Designing a minibinder against a bacterial DUF433 protein

The site on this bacterial DUF433 domain-containing protein posed a problem of mixed chemistry. Greasy side chains lay close to acids, arginines and exposed backbone, spread over helices and loops. A binder had to cover the nonpolar parts while giving partners to the polar groups it took away from water. All structures and binding effects described here were predicted by a model, and none is an experimental finding.

The target sequence was: MQHEEIIQSNPEILGGVPLFTGTRVPVRSLFDHLEAGDSIDDFLKGFPSVRREQVIALLEISQEVPS

The starting design, a 94-residue minibinder, was: MRMTKDEAKRELRRRIEAVKGGRDKEEIIRRMEGYMDRIAEEREAGEDYREIAEEVIREFNEEMNALYASDDPESFYDAEYRDIALIVFRQLIR

Predicted complex (target, then binder):
């Protein structure tokens, strides 16, 4: 899955806040939910416009960032 | 980490007041604080609060998703309040 198929930023939408592509759901919301102890399934139930493959792909990209 | 009711109310207000737009911060804060009070009461009484908690979550999710679907720019912030409220609420009931 291409990066643009997962995350989209538009400077005209909230100053370029990263959103799941095809939605107005902030990517930050996924991480906030996970940090709070929600499962991926919990998140997807609450954000039906977001697809599981987008979440999985985003997490795979995040794992590639060195700590 | 499980929040107490008082910690959850403080975090809820702090995070929602930090959002720079939207229309009804105080209304959302008061609604969620009321649900937090109800959960604490049910918990203290030894009642099963899970059904109430699920109903609150469904209510806020439905409102949030309708707001995200709107083209109105302010609706984005209104949805953000509800997302924050849900996150803090889940930390309380966990």
């Amino acid at each position: 899955m291409q990066h643009e198929e997962i995350i989209q930023s538009n400077p005209e939408i909230l100053g370029g806040v990263p959103l799941f592509t095809g939605t107005r759901v902030p990517v930050r919301s996924l991480f906030d939910h996970l940090e709070a102890g929600d499962s991926i399934d919990d998140f997807l139930k609450g954000f039906p416009s977001v697809r599981r493959e987008q979440v999985i792909a985003l997490l795979e990209i995040s794992q590639e960032v060195p700590s | 980490m499980r929040m107490t009711k008082d910690e959850a109310k403080r975090e809820l207000r702090r995070r929602i007041e930090a959002v720079k737009g939207g229309r009804d911060k105080e209304e959302i804060i008061r609604r969620m604080e009321g649900y937090m009070d109800r959960i604490a009461e049910e918990r203290e009484a030894g009642e099963d609060y899970r059904e109430i908690a699920e109903e609150v979550i469904r209510e806020f999710n439905e409102e949030m998703n309708a707001l995200y679907a709107s083209d109105d720019p302010e609706s984005f912030y209104d949805a953000e309040y509800r997302d924050i409220a849900l996150i803090v609420f889940r930390q309380l009931i966990r």

The binder met the target mainly through its third and fourth helices, while its R15, in the first helix, formed a salt bridge with target D32. Each variant was built on the best design so far, called the reference, and compared with it. Mutations always refer to the binder.

The first variant carried N65Q, in the third helix, where the asparagine hydrogen-bonded to the backbone of target G46. The mutation was predicted to weaken the complex, and the model could not place the variant reliably. Glutamine keeps the amide but adds a carbon, which may have spoiled the fit to that backbone.

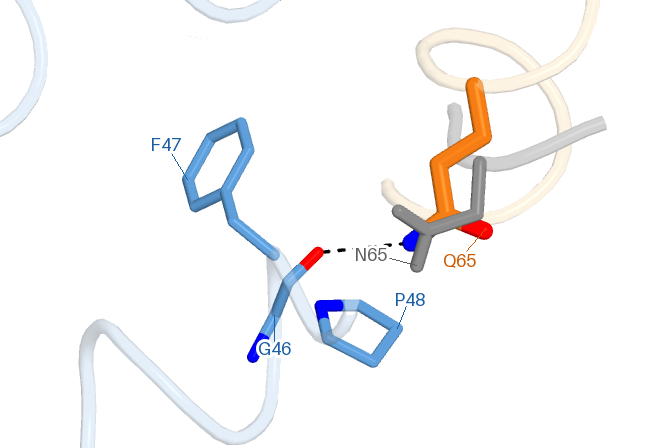
N65Q near target G46, F47 and P48, with the old side chain gray, the new one orange and target residues blue. Throughout, dashed lines are the polar contacts of just the one model drawn; the text goes by what most predictions agree on, which may be fewer bonds.

The next variant combined D71E and F76L. The loop residue D71 only grazed target R24, while F76, in the fourth helix, rested against target L14 and P26. Introduced into the reference, the pair produced a loss in predicted binding. No trustworthy arrangement emerged, and neither mutation could be blamed separately.

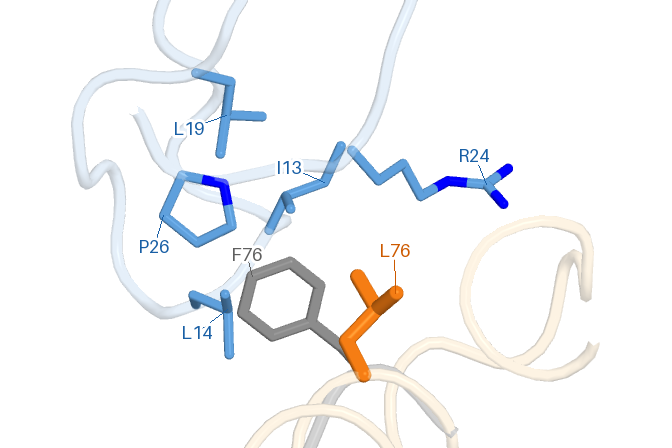
F76L near target I13, L14, L19, R24 and P26.

F76E and R90E then put acids in place of that same ring and of a fourth-helix arginine, which lay against target D38 and D42 and formed a salt bridge with D38. This variant was computed to bind far more weakly than the reference, and its placement was uncertain. One acid would have faced nonpolar surface and the other a like charge, so either could have been costly.

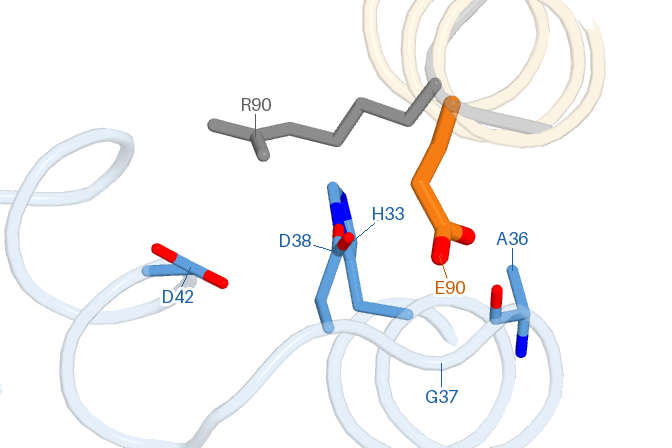
R90E, laid onto the earlier design's pose, near target H33, A36, D38 and D42.

D72I replaced a loop aspartate that made only glancing contact with target R24. It was expected to weaken the complex. No dependable binding mode was found, and so slight an original contact did not explain the loss.

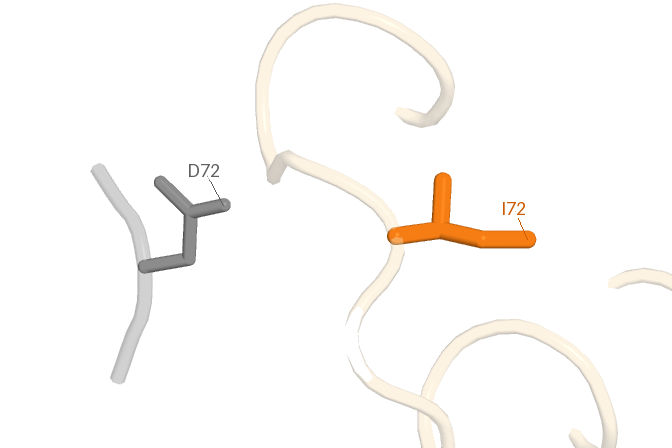
D72I, laid onto the earlier design's pose, with no target residue close enough to draw.

Y68F was paired with R94K. Y68, in the third helix, lay against target R24, P26 and F47, while the terminal R94 hydrogen-bonded to the backbone of target A36 and G37 and formed a salt bridge with D38. Together the mutations produced a large loss in modelled binding and left the position of the binder unresolved. Removing a hydroxyl and a guanidinium looked conservative, but either might have cost useful polar interactions.

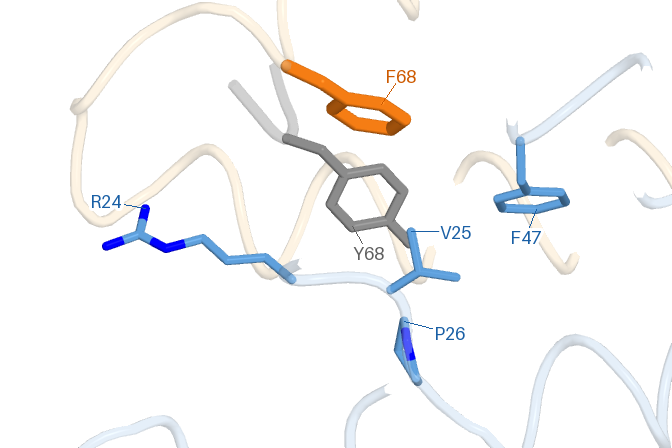
Y68F, laid onto the earlier design's pose, near target R24, V25, P26 and F47.

F76K changed only the ring that covered target L14 and P26. The variant was predicted to bind on par with the reference and was not kept. The lysine lost P26 but still touched L14 and hydrogen-bonded to its backbone, while binder Y68 gained target L14 and lost F47. The new contacts plausibly offset the old ones.

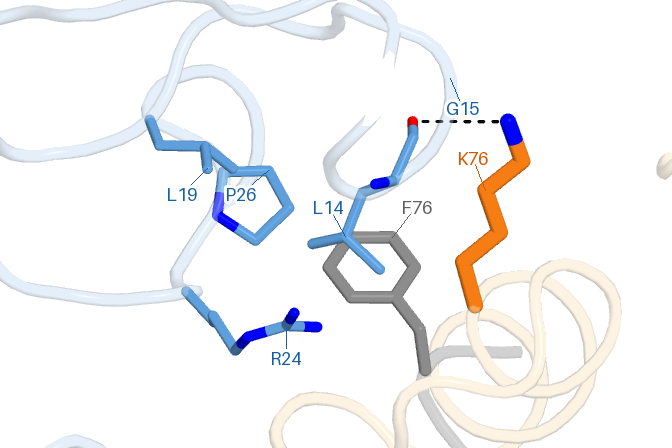
F76K near target L14, G15, L19, R24 and P26.

I87Q and Q91V swapped polar and nonpolar character along the fourth helix, where I87 sat against target D32 and H33 and Q91 against target A36. The pair was expected to weaken the complex greatly, and the model settled on no reliable arrangement. A polar group at 87 or a branched one at 91 may have fitted poorly, but the two effects could not be separated.

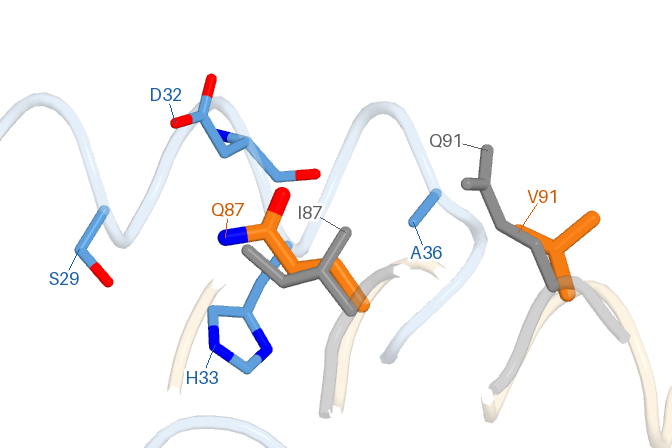
I87Q and Q91V near target S29, D32, H33 and A36.

Q91H altered only the glutamine beside target A36. Introduced into the reference, it produced a large loss in predicted binding, with no credible placement. A rigid ring may have been unable to lie against the end of the target helix as the flexible glutamine had.

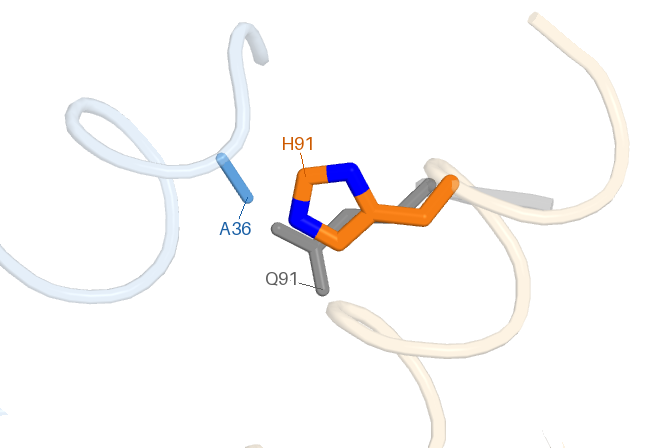
Q91H, laid onto the earlier design's pose, near target A36.

D71E was then tried alone, lengthening the acid that brushed target R24. This variant was computed to bind far more weakly than the reference and could not be positioned with confidence. The contacts offered no explanation, but the result showed that the earlier loss could not simply be assigned to F76L.

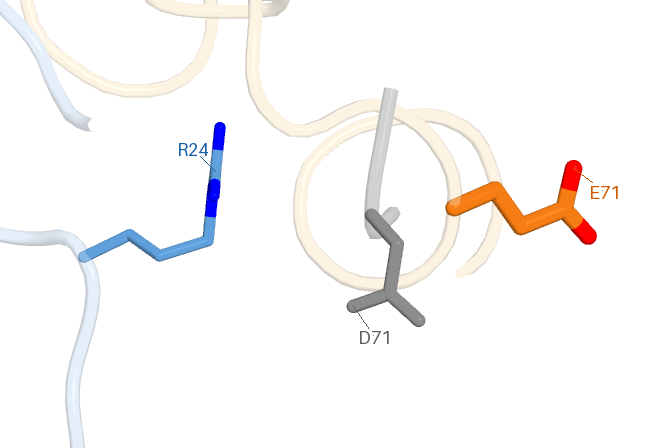
D71E near target R24.

E54D shortened a third-helix glutamate that had no lasting contact with the target. It was expected to weaken the complex, and the binding mode became uncertain. Aspartate favors helices less than glutamate does, so the effect may have come through the binder's own fold.

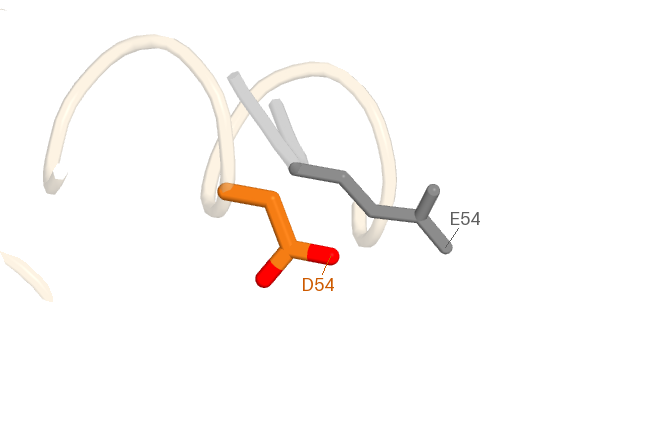
E54D, laid onto the earlier design's pose, with no target residue near enough to show.

N61Q came with I87V. N61, in the third helix, touched target G46, and I87 touched target D32 and H33. The pair produced a gain in predicted binding and became the new reference. Both new residues kept their predecessors' partners. Elsewhere, binder Y68 lost target F47, binder R94 lost its salt bridge to target D38, and binder R15 came near the like-charged target R28. These shifts did not account for the gain, and neither mutation could be credited alone.

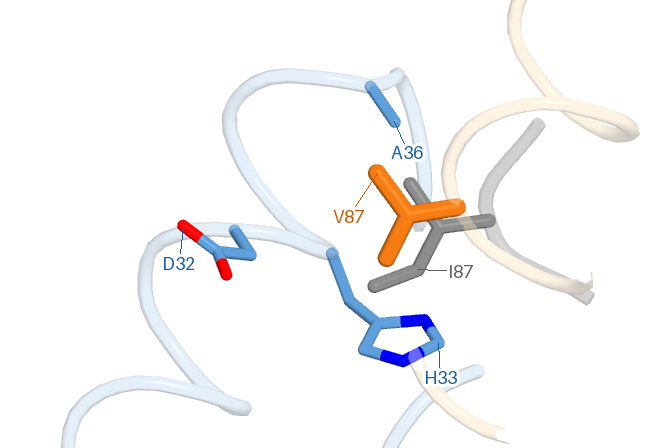
I87V near target D32, H33 and A36.

On this background, D72N and R90F each removed a charge. D72 skimmed target R24, while R90 now lay against target A36 and D38, keeping its salt bridge to D38. The variant was predicted to bind more weakly than the reference. N72 held no steady contact, F90 rested on target H33 and D38, and binder Y68 gained target V25. Losing the salt bridge was a plausible cause, although D72N may have contributed.

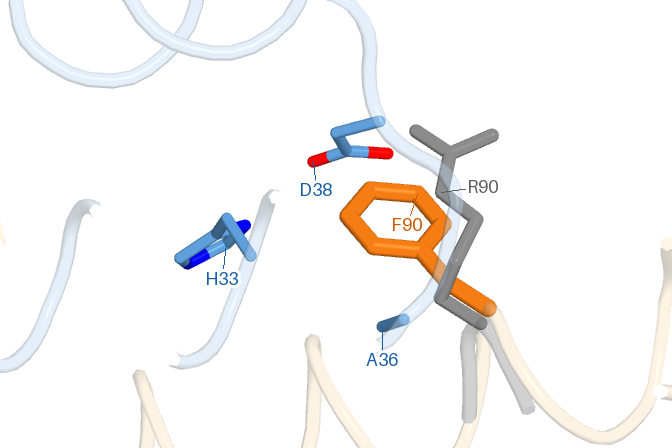
R90F near target H33, A36 and D38.

R90K exchanged the same arginine, the partner of target D38, for the other strongly basic residue. It was expected to strengthen the complex and was carried forward into the reference. The lysine kept the salt bridge and added a hydrogen bond to target H33. Its compact charged tip apparently served both neighbors, which fitted the poorer predictions for variants with glutamate or phenylalanine here.

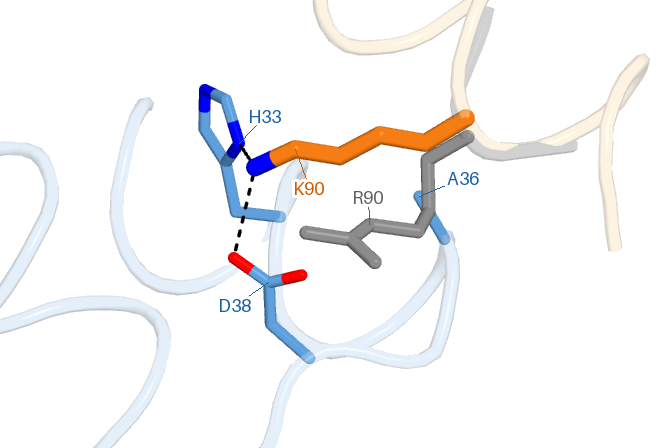
R90K near target H33, A36 and D38.

N65Q was revisited in the updated reference, where N65 still hydrogen-bonded to the backbone of target G46. It produced a loss in modelled binding. This time the glutamine could be seen to keep that bond and touch target P48. Binder Y68, F76 and E80 gained target F47, R24 and L14, respectively, but Y68 and F76 both left target P26. The longer side chain may have shifted the binder and uncovered the proline.

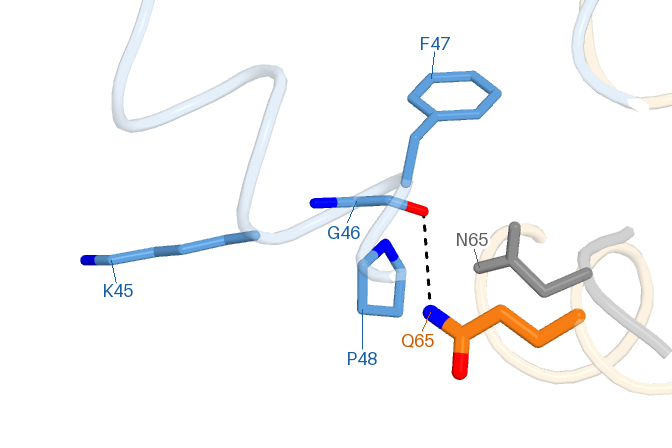
N65Q near target K45, G46, F47 and P48.

Y77M replaced a fourth-helix tyrosine that leaned on target L14. The variant was computed to bind about as well as the reference and was not adopted. The methionine made no persistent contact, suggesting that the tyrosine contributed little in this background.

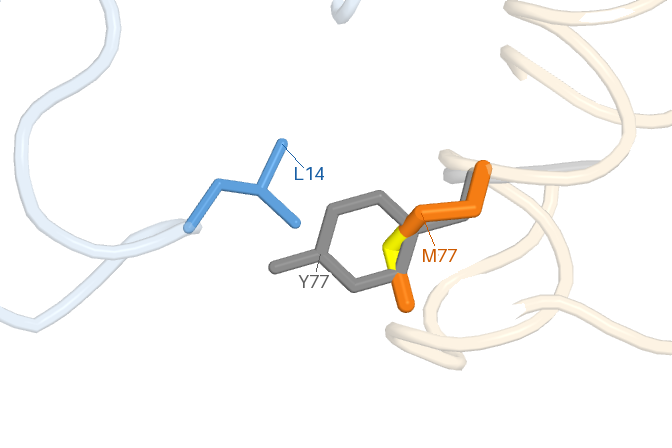
Y77M near target L14.

V87W put the largest side chain where valine sat against target D32 and H33. It was expected to weaken the complex severely, and no reliable placement remained. The indole was probably too bulky for a spot that had accommodated valine and isoleucine.

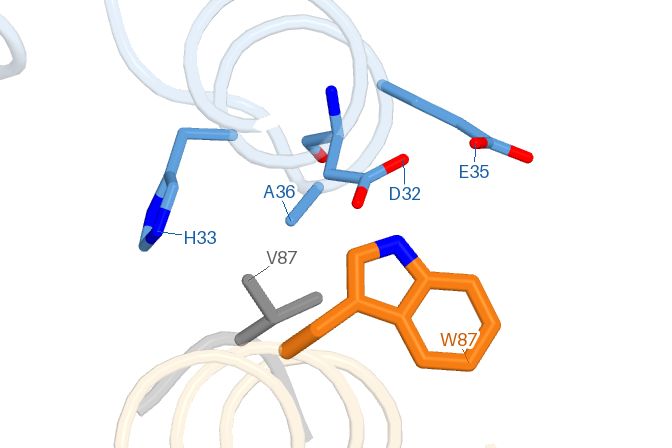
V87W near target D32, H33, E35 and A36.

F76W enlarged the ring that now lay against target L14, L19 and P26. Introduced into the reference, it produced a large gain in predicted binding and was kept. The tryptophan touched target I13, L14 and R24, while binder N65 gained target P48 and binder Y77 hydrogen-bonded to the backbone of target G15. The broad indole probably covered this loop surface better than phenylalanine or lysine could. It left P26, but binder Y68 still covered that residue.

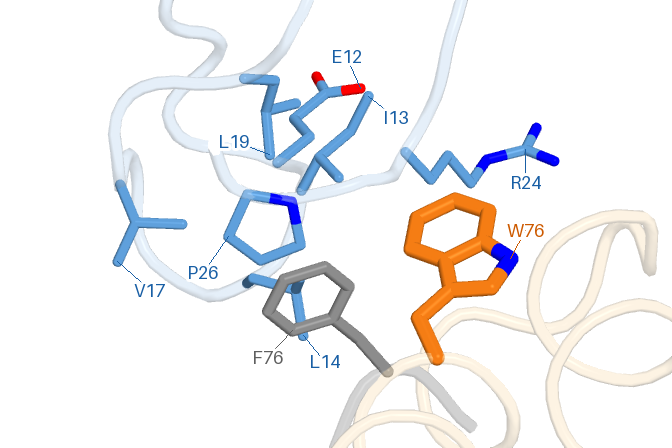
F76W near target I13, L14, L19, R24 and P26.

D71E was tried again, with D71 now forming a salt bridge to target R24. The variant was predicted to bind on par with the reference, which stayed as it was. Glutamate kept the salt bridge, so either acid apparently reached the arginine here. Set beside its large predicted cost in the starting design, this showed how strongly a mutation's effect could depend on its background.

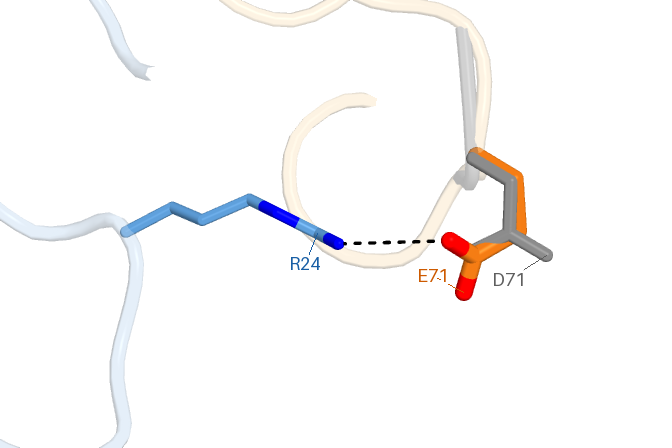
D71E beside target R24.

The best design overall carried N61Q, F76W, I87V and R90K. It was predicted to bind far better than the starting design, with a confidently modelled interface. Its sequence was: MRMTKDEAKRELRRRIEAVKGGRDKEEIIRRMEGYMDRIAEEREAGEDYREIAEEVIREFQEEMNALYASDDPESWYDAEYRDIALVVFKQLIR

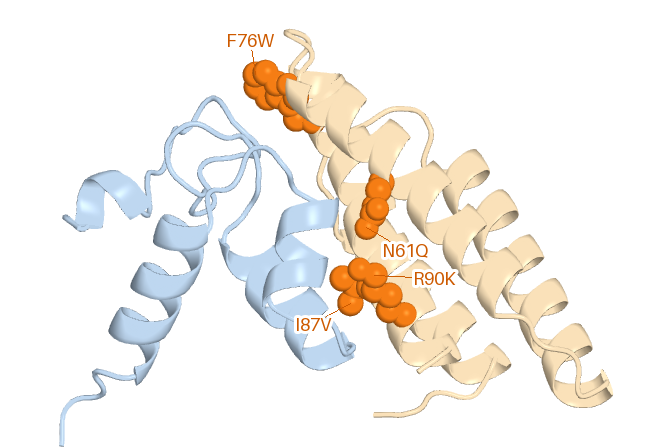
The whole final complex, with the target pale blue, the binder pale orange and the side chains that differ from the start as orange spheres.

The predictions favored a broad aromatic at binder position 76, against target I13, L14 and R24, with Y68 covering target R24, V25 and P26 and an acid at 71 pairing with R24. Along the target's helical face, they favored a small branched hydrophobe at 87, glutamine at 91, and lysine at 90 to engage both target H33 and D38. Asparagine was preferred at 65 for the backbone of target G46, next to binder Q61 on G46 and M64 on F47. The binder's R15 salt bridge to target D32 and its D83 hydrogen bonds to target S29 and H33 persisted but were never tested.

The predictions argued against bulk at 87, histidine at 91, a longer amide at 65 and, less directly, giving up the positive charge at 90. They also counseled care at 54 and 72, where substitutions lowered predicted binding despite little or no contact with the target.